A nanobody against Zymomonas mobilis gluconolactonase

Our starting design was a 125-residue nanobody that sat with its CDR2 and CDR3 against a loop-rich surface of gluconolactonase from Zymomonas mobilis. Every structure and binding outcome here was computed rather than measured.

The target sequence: NGSTIGKITKFSPRLDAILDVSTPIEVIASDIQWSEGPVWVKNGNFLLFSDPPANIMRKWTPDAGVSIFLKPSGHAEPIPAGQFREPGSNGMKVGPDGKIWVADSGTRAIMKVDPVTRQRSVVVDNYKGKRFNSPNDLFFSKSGAVYFTDPPYGLTNLDESDIKEMNYNGVFRLSPDGRLDLIEAGLSRPNGLALSPDETKLYVSNSDRASPNIWVYSLDSNGLPTSRTLLRNFRKEYFDQGLAGLPDGMNIDKQGNLFASAPGGIYIFAPDGECLGLISGNPGQPLSNCCFGEKGQTLFISASHNVVRVRTKTFG

The starting nanobody: QVQLQESGGGLVQPGSSLRLSCAASGFTFSSYWMHWVRQAPGKGPEWVSVISYSGSSTNYATSVKGRFSISRDNPSKTLYLQMNSLRPEDSAVYYCARESGYDRFEEGDYYFDYRGQGTQVTVSS

Structure prediction before any mutation:
């Protein structure tokens, strides 16, 4: 019987269709160095999540609790001295091939992991001959294209890393036939991302405290951005209110409600952009990313040293 | 009032071992992730190691991994750092620190709301 953390705040009665504010935020894992990138693996009914600074991918089930799924999850050991802050895996999704696709910060690649054999292979590790920085998160379209972000968070000294080959931090789209497009090069800290269910919008978070924004890109029929608008700036929350976190991971339910990490926790935005509610950790505890799992009505949330879950009325 | 007091430093030759201790008081020690941080003369602080609430998870800076071992004894409210195969570049003041938060975004820095006065480790050839 797990402890609980935090609270849920309602900003709009529209939240009532999504979750009950009295629902506990239940702790399911503790003693994690930094939880990130949860993904529910339906075939086998288990949660995977990354511990990037520890270089471990962890597995959770209700019956067995937490175990190690991959160690190392990212960069092979020994880690080159002074080159990596976070040598492990980060964001993860189940791909159309049934494998776990991984934004692998330490390997500096998008990787695949076979969920049965646990074997790793490279999907893509460069753009026009330059190595990625340290991929952080990814999201699939229905056609099997994958969007991913490439901030420098895995690298020591970030933008000033001795091993960084690109002079930007990109957002990329990899099509099912292998074409790789750089779709945004101007964000300082691209991080989480998600597609609206109709795939007309791409949401991208920027984790920079000078520009702590969630952006909405309009997409053309080829899945490429044509314009962008600001969903929300979080400077007030970060600087004035001192809330933990910066815009980070995100996910989306079947109705198009966006569940997005930002200072204060996981914010819930309706498709029209209205902020409906907020799932918060304890004071000072950031909530970095989330995924839907089980039968689609459980939101799993990476919460620094913990992983937590919240039952929802909506389906992911 | 929160207090952290480091001890066990000294002057040693390269290849030697030392065990640092940190006595904690004034808070529920077992509720906090604890760290060792070091600072060499003329340099900024360098994170060394972290240990979870229970002690079941640990991690290390790449510069010390395989040579240093962090541990804790929650009943006695004591944090330890076993330092083996010491090198001149390990010379620094070592601090134990209580984690209050973590900012992975810019510096990748843990926030520490308290640290001790430190204990000097000098490794000289």

Numbering runs sequentially along each chain, without an antibody scheme. On one side, the binder's CDR2 serines hydrogen-bonded to target D31, while its W33 lay against target D31, I32, Q33 and H305. On the other, binder R104 formed salt bridges with target E36 and E86, and binder F105 nestled among target Y153, S207, G245, L246 and D248. Each variant was built on the best design so far, which I call the template.

From what the model said, S52→Y + R104→M + E106→Q likely diminished binding greatly. The variant could not be placed reliably, so its contacts were unknown. Methionine cannot form the salt bridges of binder R104, and tyrosine may have been too large where S52 met target D31, but neither explanation was tested alone.

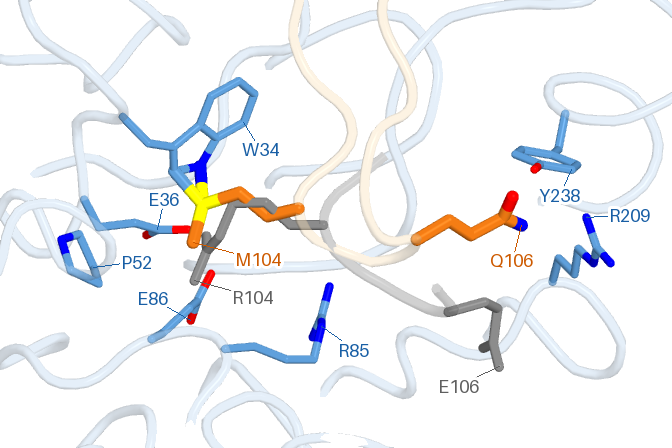
R104→M + E106→Q near target E36, E86 and R209, with old side chains gray, new ones orange and target residues blue. In every panel, a dashed line is a polar contact in that particular model; the text counts only contacts that most of the models share.

For the F105→Y + E107→L + D109→S + Y111→T variant, predicted binding improved, and it became the template. Binder Y105 kept the phenylalanine's packing and added a hydrogen bond to target D248. Binder position 107 still only grazed target R85, and 109 and 111 made no lasting contact. A hydroxyl meeting a carboxylate was the most visible explanation, although the four substitutions were not separated.

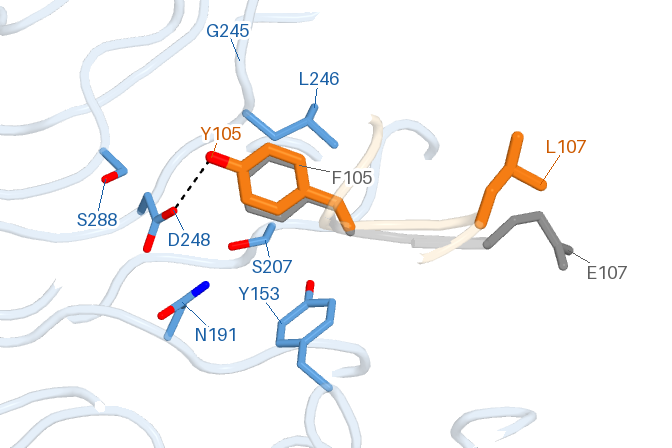
F105→Y + E107→L, with target Y153, S207, L246 and D248.

The predicted affinity for W33→N + Y105→H was severely compromised, and no trustworthy pose emerged. Both substitutions put smaller, more polar side chains in place of well-packed aromatics, so the binder probably lost support on both sides of the interface at once.

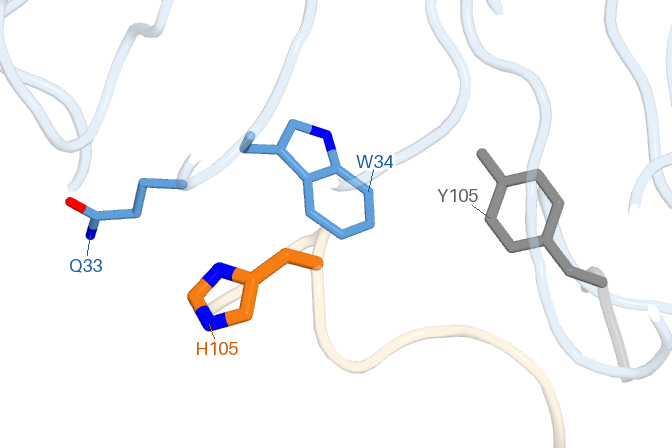
Y105→H with target Q33 and W34, the old binder laid onto the new pose.

The model placed S56→V + R104→Y + E106→Y below the template. Binder V56 now rested against target D31, and Y106 hydrogen-bonded to target D208 and the R209 backbone. Binder Y104 found hydrogen bonds to target N90 and N136, but gave up the template's salt bridges to E36, E86 and D248. I infer that the new neutral contacts could not replace a positive charge among those acids.

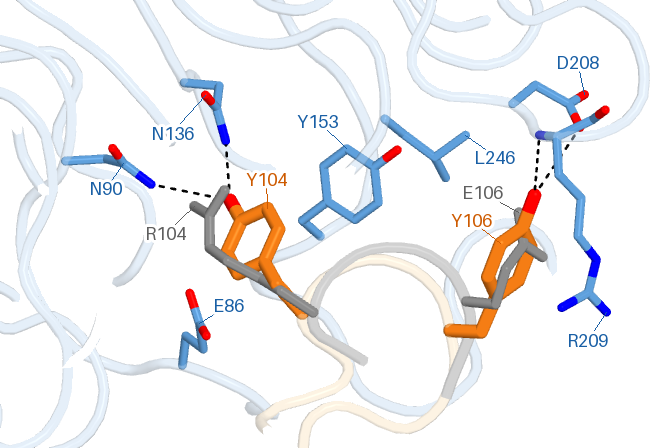
R104→Y + E106→Y among target E86, N90, N136, D208 and R209.

According to the model, V50→I + S56→E + L107→S likely enhanced binding greatly, and all three were carried forward. Binder I50, one carbon larger than valine, reached target Q33, while S107 only brushed target R85, as leucine had. Binder E56 brought a like charge near target D31, and the backbone of binder Y53 lost its hydrogen bond to that aspartate. The added packing may have helped, but these contacts did not explain so large a gain.

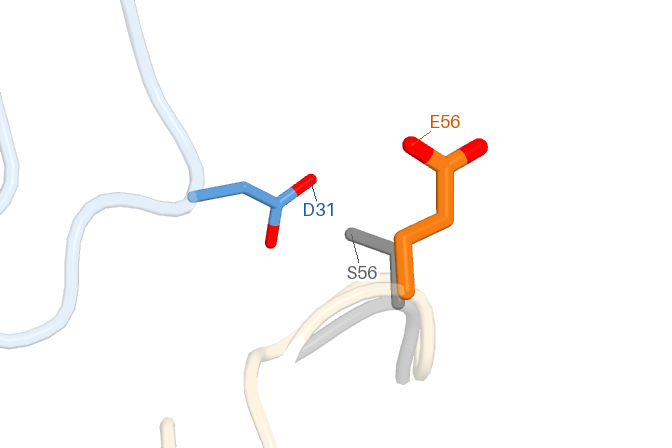
S56→E beside target D31.

With S54→T, modelled binding stayed about the same, and the template was kept. Threonine preserved the hydrogen bond to target D31 and added some packing against it, apparently to little benefit.

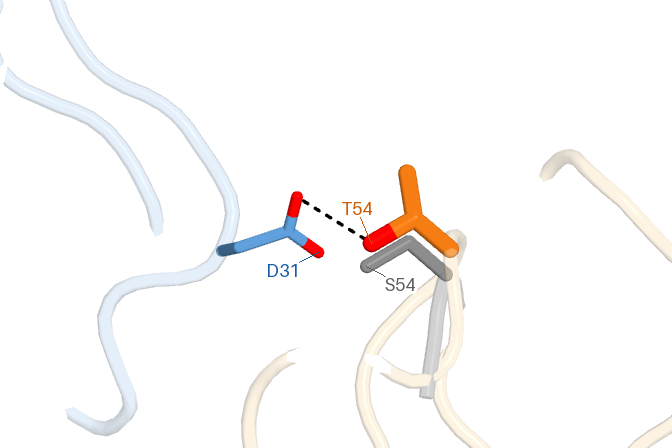
S54→T beside target D31.

The computed affinity for Y53→R + S54→T + E56→S was essentially unaltered. Binder R53 lost most of the tyrosine's contact with target S30 and D31, while T54 and S56 both hydrogen-bonded to D31. Farther away, binder E106 gained a salt bridge to target R209, and binder R104 lost its packing against target E36. Gains and losses may have cancelled, and none of the substitutions was kept.

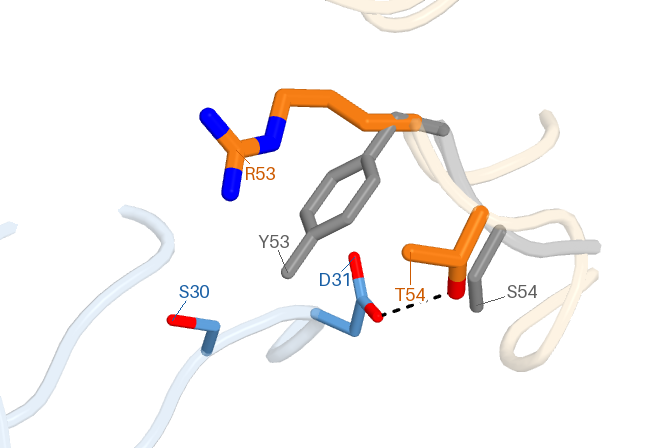
Y53→R + S54→T with target S30 and D31.

The calculation put E56→S + T62→I level with the template, which stayed. Serine removed the like charge near target D31, and the binder's framework I62 settled against target I79 and A81, which threonine had only skimmed. Both changes looked favorable, so the contacts left this tie unexplained.

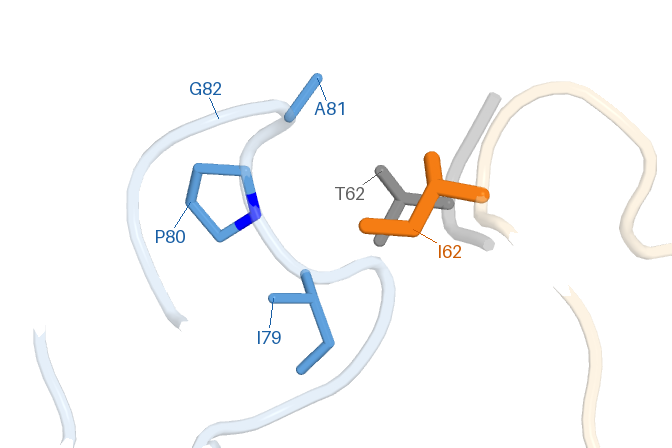
T62→I near target I79, P80, A81 and G82.

By the model's account, S54→E + E56→W likely weakened binding sharply. Binder position 54 lost its hydrogen bond to target D31, and neither new side chain made much contact there. Binder R104 also lost packing on target E36, but that had been tolerated before. My main suspect was the exchange of a hydroxyl donor for a carboxylate facing an aspartate, though the bulky tryptophan may have contributed.

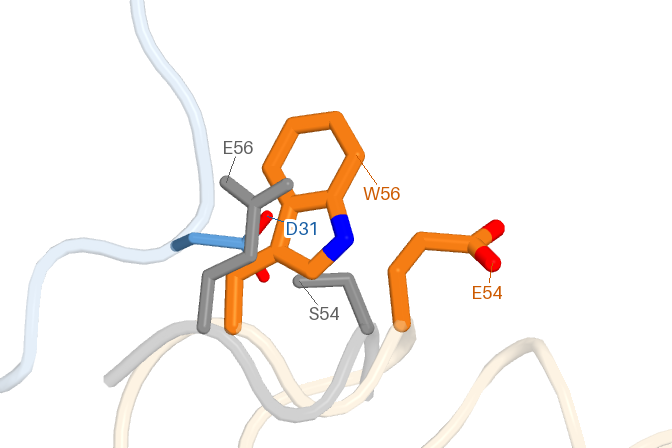
S54→E + E56→W around target D31.

For the W33→Y + E56→S variant, predicted binding deteriorated steeply. Binder Y33 still touched target D31 and H305 and hydrogen-bonded to the I32 backbone, but no longer packed against I32 and Q33. In the binder's CDR2, S56 hardly met target D31, S57 lost its bond to it, and Y53 and S54 gained backbone bonds to it. Since E56→S had appeared in two neutral variants, losing tryptophan's broad ring was the likelier cause.

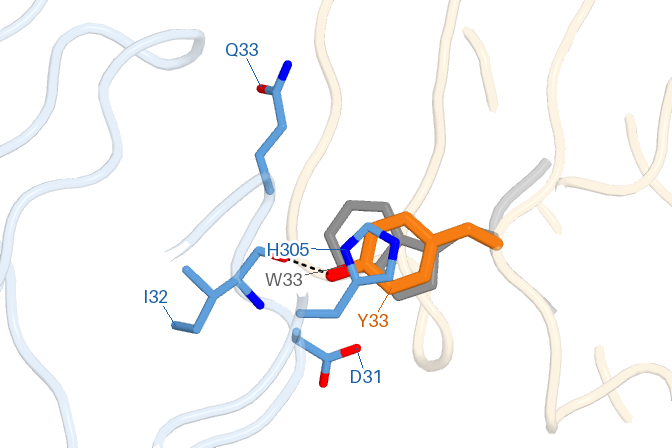
W33→Y with target D31, I32, Q33 and H305.

The expected affinity for Y53→R + S57→T was slightly improved, making this the template. Binder T57 kept the serine's hydrogen bond to the target D31 backbone, while R53 traded packing on target S30 and D31 for a glancing contact with D31. Its positive charge might have suited that acidic neighborhood, but an earlier variant carrying it was neutral, and the contacts offered no clear reason.

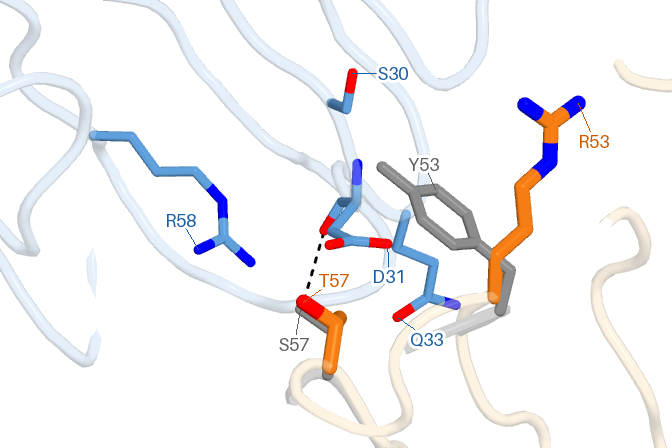
Y53→R + S57→T near target S30, D31, Q33 and R58.

The prediction ranked S52→N + T57→R + N59→W far below the template. Binder N52 kept the contacts with target D31, but R57 lost the bond to that residue's backbone and approached the like charge of target R58. Binder W59 lay against target Q33 and A54 without asparagine's bond to the P53 backbone. Meanwhile, binder W33 and I50 both lost their packing on target Q33, and W33 also left I32. Repulsion and crowding were both plausible causes.

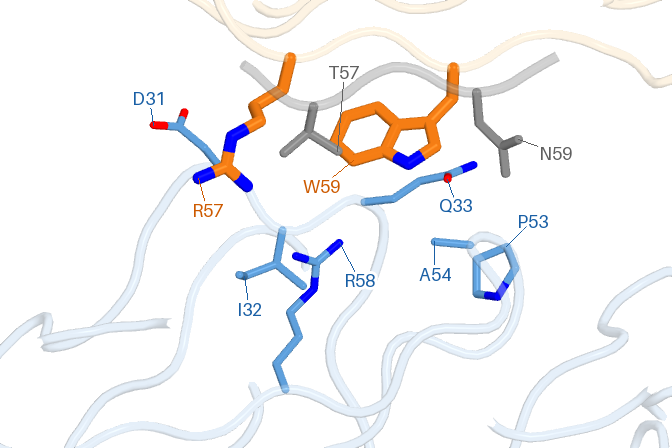
T57→R + N59→W among target D31, Q33, P53, A54 and R58.

From what the model said, E56→S + T57→S + G101→Y likely had little effect on binding, and the template stood. Both binder serines hydrogen-bonded to target D31, S57 to its backbone as threonine had. Binder Y101, like glycine, found no steady partner, and R104 shifted its packing from target E36 to E86. Once again, relieving the charge at binder position 56 brought no evident gain.

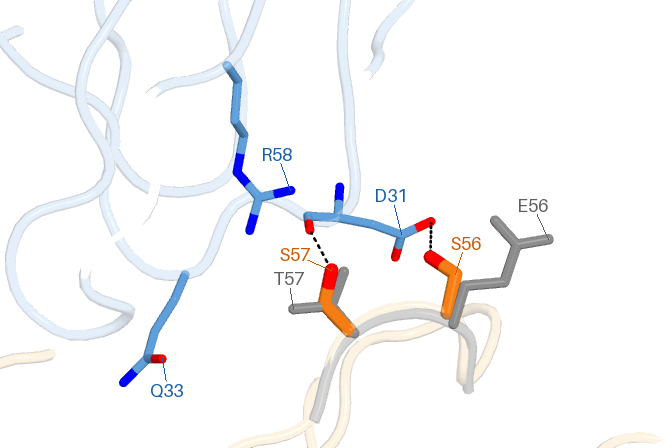
E56→S + T57→S with target D31, Q33 and R58.

For E56→S + T57→Y + G101→S, computed binding persisted about unchanged, so these were not adopted. Binder Y57 exchanged the bond to the target D31 backbone for packing on D31, Q33 and A54 and a hydrogen bond to Q33. Binder S56 bonded to target D31, S101 made no stable contact, and binder N59 lost its bond to target P53. A large side chain could evidently fit at 57, perhaps because its new contacts repaid those lost.

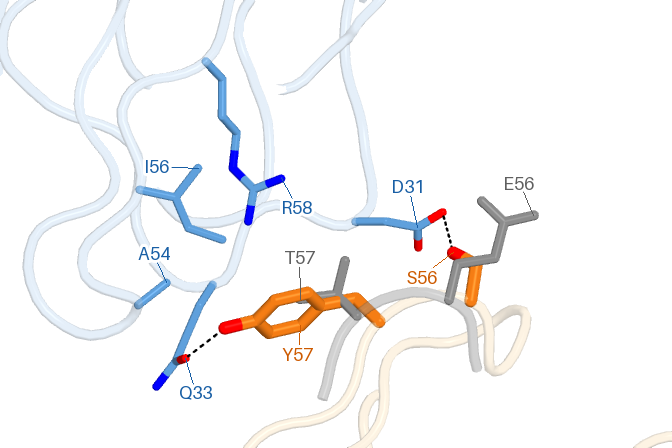
E56→S + T57→Y near target D31, Q33, A54 and R58.

The best design overall was the template that emerged from Y53→R + S57→T, predicted to bind far better than the start. Relative to the start, it carried V50→I + Y53→R + S56→E + S57→T + F105→Y + E107→S + D109→S + Y111→T.

Its sequence: QVQLQESGGGLVQPGSSLRLSCAASGFTFSSYWMHWVRQAPGKGPEWVSIISRSGETTNYATSVKGRFSISRDNPSKTLYLQMNSLRPEDSAVYYCARESGYDRYESGSYTFDYRGQGTQVTVSS

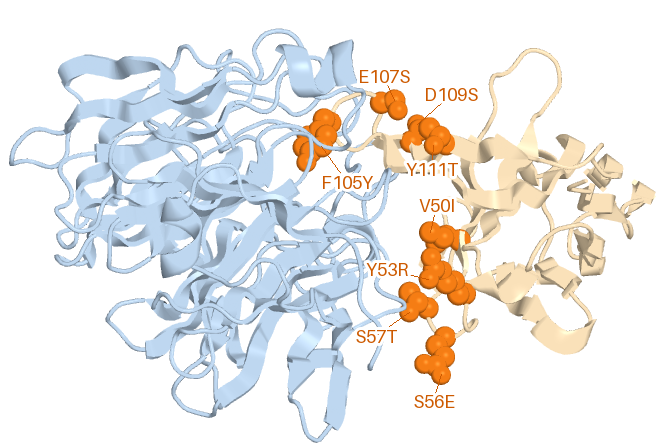
The final complex, with the target pale blue, the binder pale orange and side chains that differ from the start as orange spheres.

So what did this target want? Around target D31 and Q33, the predictions favored a binder with tryptophan at 33, isoleucine at 50, small hydroxyl side chains at 52 and 54, and asparagine at 59. Among target E36, E86 and D248, they favored the binder's arginine at 104, with tyrosine at 105 offering both packing and a hydrogen bond. Binder position 56 accepted serine or glutamate, and 57 accepted serine, threonine or tyrosine.

The predictions argued against shrinking the binder's aromatics at 33 and 105, removing the charge at 104, adding bulk at 52 or 59, and placing an acid at 54 or a positive charge at 57. Most of these preferences were inferred from substitutions made together, and extra contacts alone did not guarantee better predicted binding.